Designing a minibinder against a DUF374 protein

The target is a DUF374 domain-containing protein from Clostridium.

Target sequence: MNLRQIKETIISKLFIVYLELVFKTSDIVLNELNFDINNSIIGFWHGDSYSMNLVIKKLVSEKFSLNVIVTADTRGNYIENVLKKYNVKALRMPDGIKMKSFLRDLKLVSKKENESVAISLDGPLGPYHIPKKIGFSLSREANKKFIGVKLDYSRKISLKSRWDKYIIPLPFTTIKININDFGMVTLEDLKNFKYYSEKIKEAL

Starting binder sequence: SWRSRLLRSDVKILVKILGDAGKKVFLKFLKKHGAKKIDDLTDEQKDEASKELFSFLKEKAKKDPKYKDKVENFEASDEVNTP

Every structure and every effect on binding described here is predicted by computation, not measured.

What happens on changing the binder's Asp10 to Asn? The modelled interface improves, and this variant becomes the current lead. The substitution removes a negative charge from helix 1, but neither side chain holds a steady contact with the target. Contacts shift elsewhere without clearly explaining the gain.

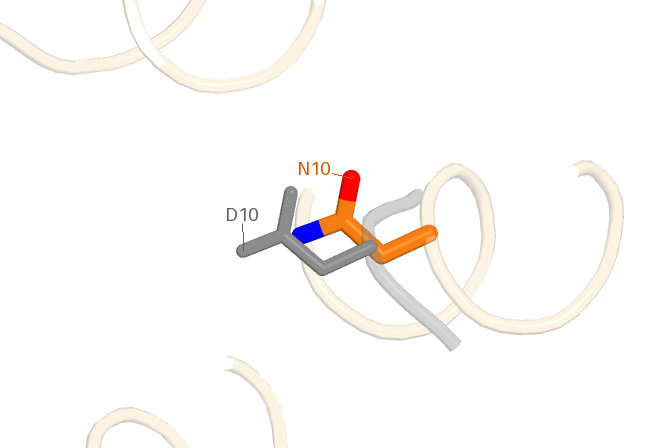
Binder Asp10 to Asn, with the old side chain gray and the new one orange; target residues, blue when drawn, are too distant to appear. Throughout, dashed lines are the polar contacts of just the one model drawn; the text counts only contacts that most of the models share.

How does the binder fare with Phe74 to Tyr, Ser77 to Ala and Val80 to Tyr? Together these helix 4 substitutions are predicted to be helpful, and all are kept. Val80 touches the target's Leu103 and Ile134, while Tyr80 also reaches Met93, Met99, Phe102 and Pro124. An aromatic ring plausibly fills this hydrophobic pocket better, though its share of the gain is not isolated. Ala77 stays against target Met99, and Tyr74 makes no lasting contact.

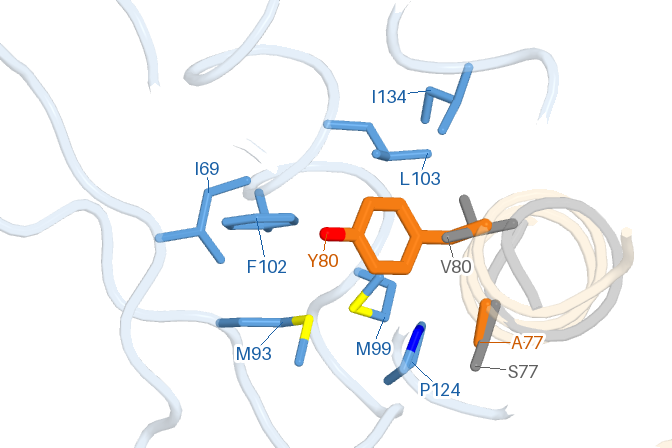
Binder Val80 to Tyr and Ser77 to Ala, with target Met93, Met99, Phe102 and Ile134.

What about changing the binder's Tyr80 to Glu? The modelled interface deteriorates sharply, so tyrosine stays. Glutamate keeps target Leu103 and Ile134 but loses Met93, Met99, Phe102 and Pro124. It probably suffers both from lost packing and from placing a charge among nonpolar side chains.

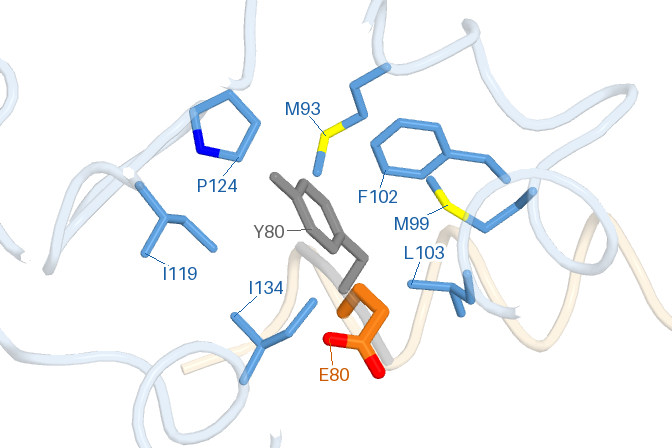
Binder Tyr80 to Glu, among target Met93, Met99, Leu103 and Ile134.

What follows from Arg5 to His and Ser9 to Arg in the binder's first helix? The pair is predicted to be very harmful and is dropped. Arg5 lies against target Leu125 and Trp163 and hydrogen-bonds to the Leu125 backbone, whereas the shorter histidine only grazes them. Arg9 gains a salt bridge to target Asp95, which apparently does not compensate.

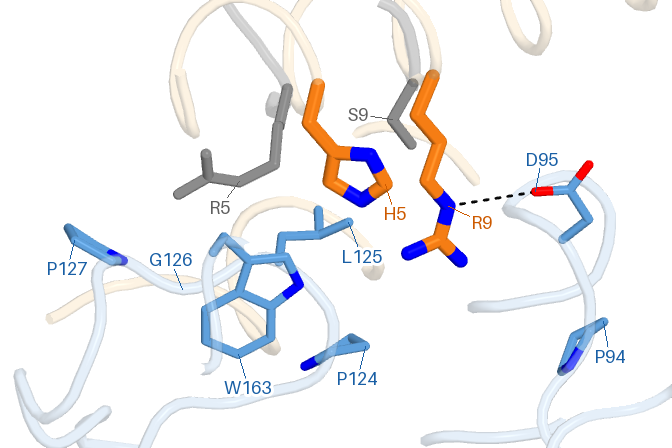
Binder Arg5 to His and Ser9 to Arg, near target Asp95, Leu125 and Trp163.

Does the binder benefit from Lys12 to Ser with Tyr80 to Val? No, the modelled interface deteriorates, and the current lead stands. Position 12 has no steady target contact in either form. The likelier cause is valine, which retains target Met99, Leu103 and Pro124 but no longer reaches Met93, Phe102 or Ile134.

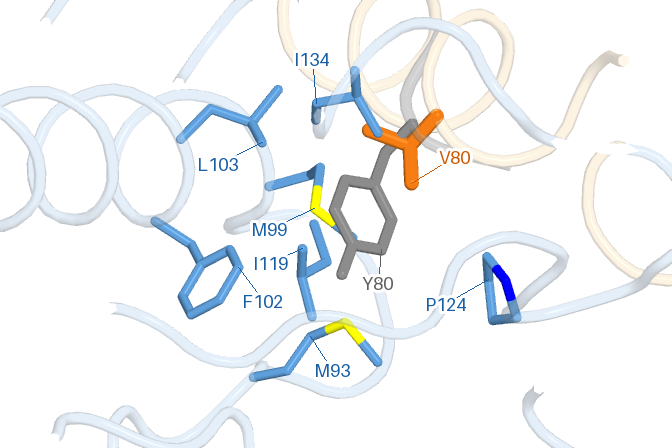
Binder Tyr80 to Val, with target Met93, Met99, Phe102 and Ile134.

What if the binder combines Leu6 to Ile, Glu72 to Asp and Tyr80 to Val? This variant is predicted to be harmful and is set aside. Asp72 preserves the salt bridge to target Lys100, while Ile6 loosens the contact with target Leu125. Valine gives up the same pocket contacts as before, again suggesting that it is too small.

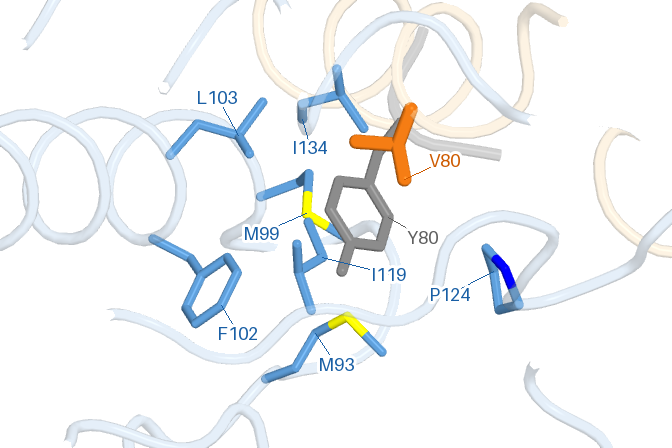
Binder Tyr80 to Val, beside target Met99, Leu103 and Pro124.

Does changing the binder's Ser9 to Thr matter? It is predicted to be harmless but brings no gain, so serine remains. Both small hydroxyl side chains merely brush target Leu125, and the added methyl group finds no new partner.

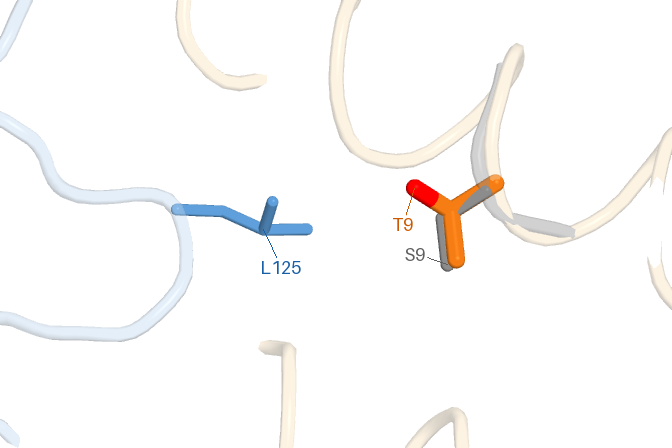
Binder Ser9 to Thr, next to target Leu125.

How do Arg5 to Lys, Ile13 to Phe and Tyr80 to Trp affect the binder? The modelled interface deteriorates greatly, and none is kept. Lys5 stays against target Leu125 and Trp163 but loses the backbone hydrogen bond. Phe13 adds target Ile97 to its contact with Gly96, and Trp80 extends to target Ile69, Leu106 and Ile119. The lost bond or crowding by the larger rings could be responsible; this variant cannot separate them.

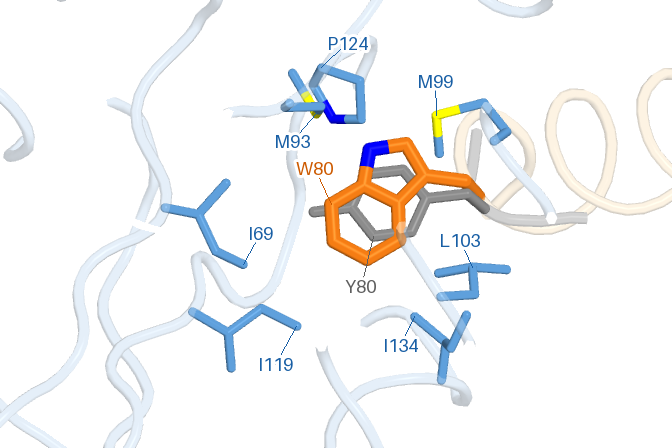
Binder Tyr80 to Trp, with target Ile69, Met93, Met99 and Ile119.

What comes of changing the binder's Asn73 to Phe? The substitution is predicted to be very harmful and is discarded. Asn73 hydrogen-bonds to the target backbone at Ile97, Met99 and Lys100, where a loop runs into a helix. A phenyl ring cannot make these bonds, and the binder adopts a different pose, with Phe73 against target Leu103 and Arg104. The small amide therefore seems to fix the binder's position.

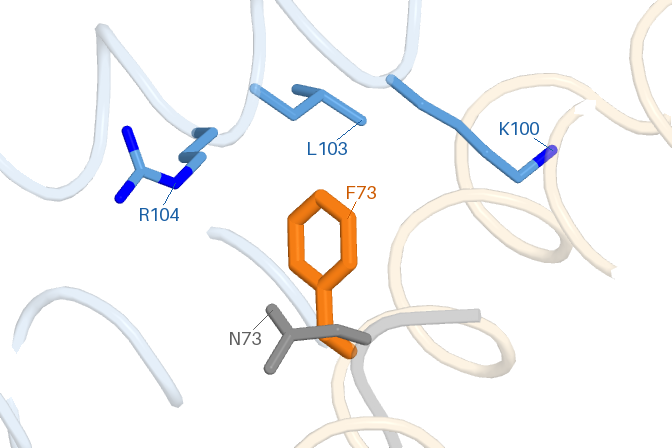
Binder Asn73 to Phe, with the old binder laid onto the new pose near target Lys100, Leu103 and Arg104.

What is the effect of the binder substitutions Ala76 to Leu, Asn81 to Phe and Thr82 to Lys? The modelled interface deteriorates, leaving the current lead in place. Leu76 adds target Leu103, and Phe81 adds target Pro124 and a backbone hydrogen bond to Lys132, while position 82 remains marginal. However, binder Leu6 loses target Leu125 and binder Ala77 loses target Met99, so the added bulk may disturb the fit nearby.

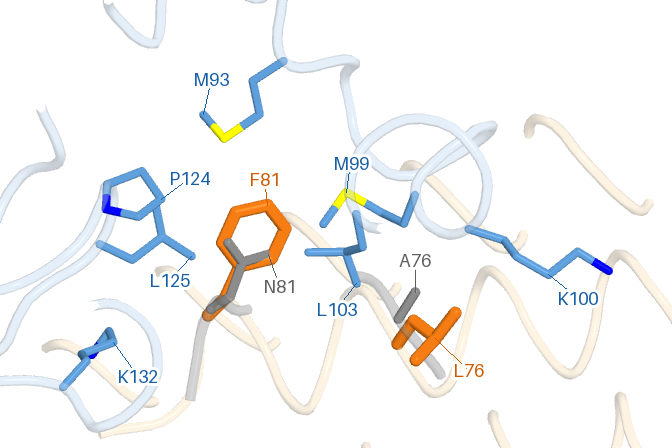
Binder Asn81 to Phe and Ala76 to Leu, with target Met99, Leu103, Pro124 and Leu125.

How does the binder respond to Trp2 to Met, Ile13 to Leu and Asp78 to Glu? The modelled interface improves, and all three enter the current lead. Met2 keeps target Pro127 and adds Ile130, while Leu13 keeps target Gly96 and adds Ile97. Position 78 has no steady partner, but neighbouring Glu79 gains a salt bridge to target Lys107. Flexible nonpolar side chains may suit these target loops, although no single substitution can be credited.

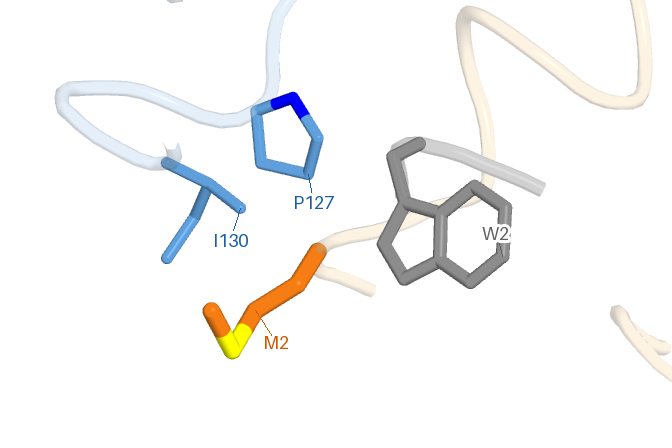
Binder Trp2 to Met, with the old binder laid onto the new pose beside target Pro127 and Ile130.

What does the binder's Tyr80 to Trp do by itself? It is predicted to be strongly harmful, and tyrosine is retained. Tryptophan keeps the existing pocket contacts and adds target Ile69 and Leu103, yet binder Met2 loses target Ile130 and binder Ala76 loses target Leu103. The larger ring may be too bulky to let the rest of the binder settle, even though it touches more of the pocket.

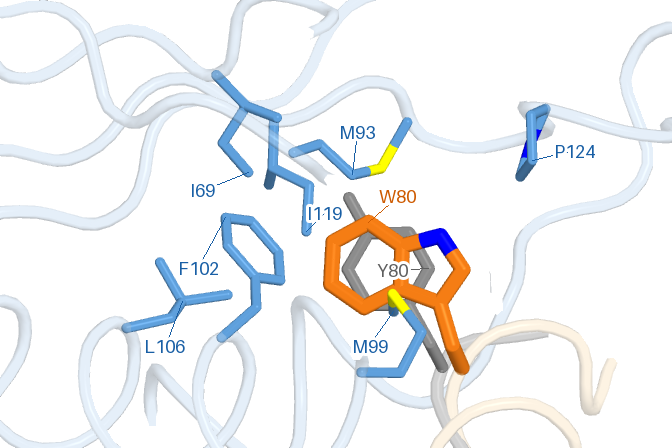
Binder Tyr80 to Trp, among target Ile69, Met93, Phe102 and Leu106.

Where do Arg5 to Asn, Glu72 to Trp and Asn73 to Leu take the binder? They are predicted to be very harmful and are not adopted. No reliable pose emerges, so the new contacts are unknown. The old side chains supply a contact with target Trp163, the salt bridge to target Lys100 and the hydrogen bonds to the target backbone, and losing these together plausibly unseats the binder.

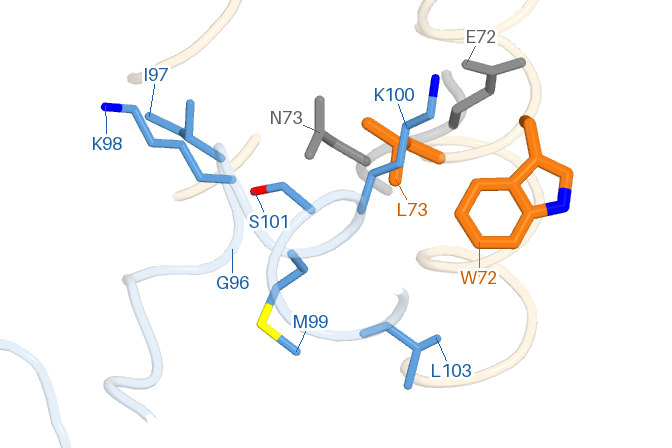
Binder Asn73 to Leu and Glu72 to Trp, laid onto the earlier design's pose near target Ile97, Met99 and Lys100.

What happens with the binder's Asn73 to Asp, Tyr80 to Leu and Asn81 to Leu? The modelled interface deteriorates severely, and the current lead is unchanged. The binder cannot be placed with confidence, so any explanation rests on chemistry. Aspartate resembles asparagine in shape but lacks its hydrogen-bond donor, and leucine probably fills less of the pocket than tyrosine. Asn81 makes only glancing contacts beforehand.

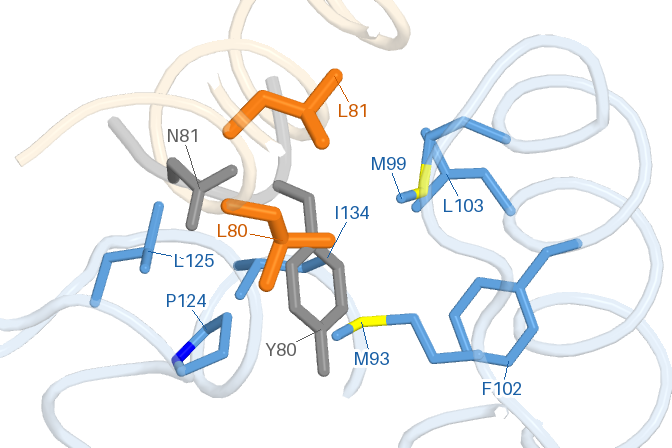
Binder Tyr80 to Leu and Asn81 to Leu, with target Met93, Phe102, Pro124 and Leu125.

How does the binder do with Arg3 to Ala and Ala77 to Trp? The pair is predicted to be helpful and is carried forward. Position 3 only skims target Pro127 either way. Ala77 touches just target Met99, whereas Trp77 also spans Gly96 and Leu125, on separate target loops. Covering this surface with a broad ring is the likelier source of the gain, though it is not tested alone.

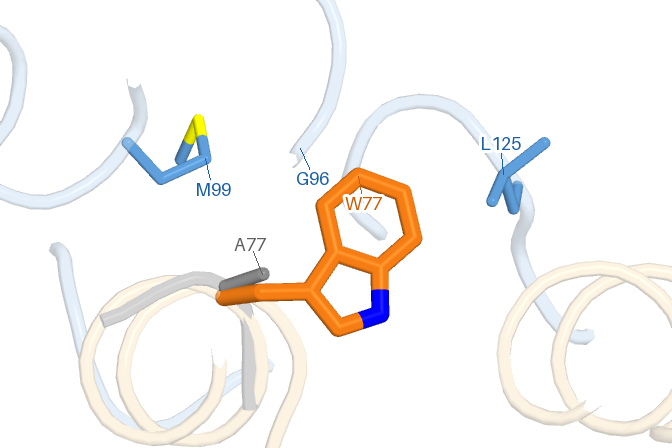
Binder Ala77 to Trp, with target Gly96, Met99 and Leu125.

What results from the binder's Leu13 to Ile, Trp77 to Ser and Tyr80 to Val? The modelled interface deteriorates sharply, and these returns to the starting residues are rejected. Position 13 still meets target Gly96, but Ser77 keeps only target Met99, and Val80 only target Met99 and Pro124. Binder Arg5 also loses target Leu125. Removing both rings probably leaves much of the hydrophobic surface uncovered.

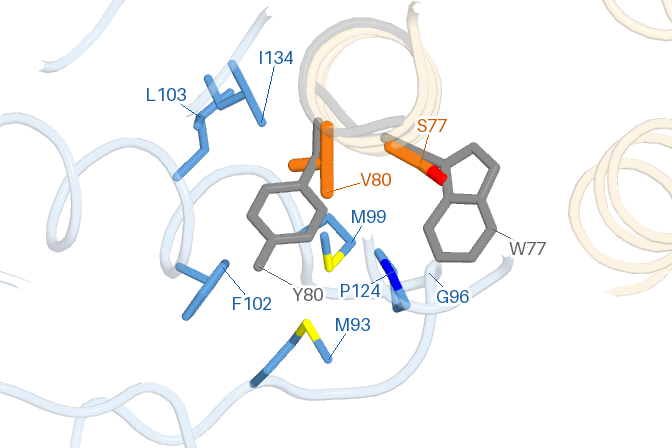
Binder Tyr80 to Val and Trp77 to Ser, with target Met93, Gly96, Met99 and Pro124.

The best design overall carries Met2, Ala3, Asn10, Leu13, Tyr74, Trp77, Glu78 and Tyr80 in place of the starting residues. Its interface is modelled with confidence and is predicted to be far better than the starting one.

Final binder sequence: SMASRLLRSNVKLLVKILGDAGKKVFLKFLKKHGAKKIDDLTDEQKDEASKELFSFLKEKAKKDPKYKDKVENYEAWEEYNTP

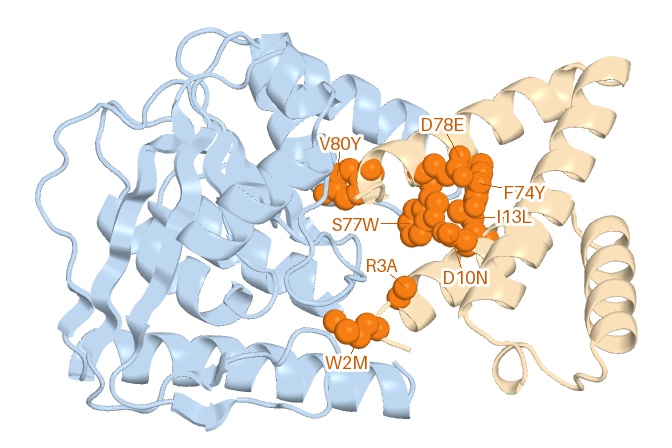
The final complex, with the target pale blue, the binder pale orange and side chains that differ from the start as orange spheres.

The predictions favor a binder whose helix 4 combines aromatic packing with a polar anchor. At binder position 80, tyrosine best suits the pocket lined by target Met93, Met99, Phe102, Pro124 and Ile134. Glutamate and tryptophan each do far worse there, and every variant that replaces the tyrosine with valine or leucine also loses ground. Tryptophan appears to suit binder position 77, across target Gly96, Met99 and Leu125. Binder position 73 favors asparagine, which hydrogen-bonds to the target backbone.

Around this core, the favored design keeps Arg5 against target Leu125 and Trp163, with nonpolar side chains at binder positions 2, 6 and 13. Salt bridges join binder Lys16 to target Asp95, binder Asp69 and Glu72 to target Lys100, and binder Glu79 to target Lys107. The predictions argue against putting a negative charge in the pocket, replacing Asn73, or adding bulk simply to gain contacts. They also favor leaving Arg5 in place, although it is only ever changed alongside other residues.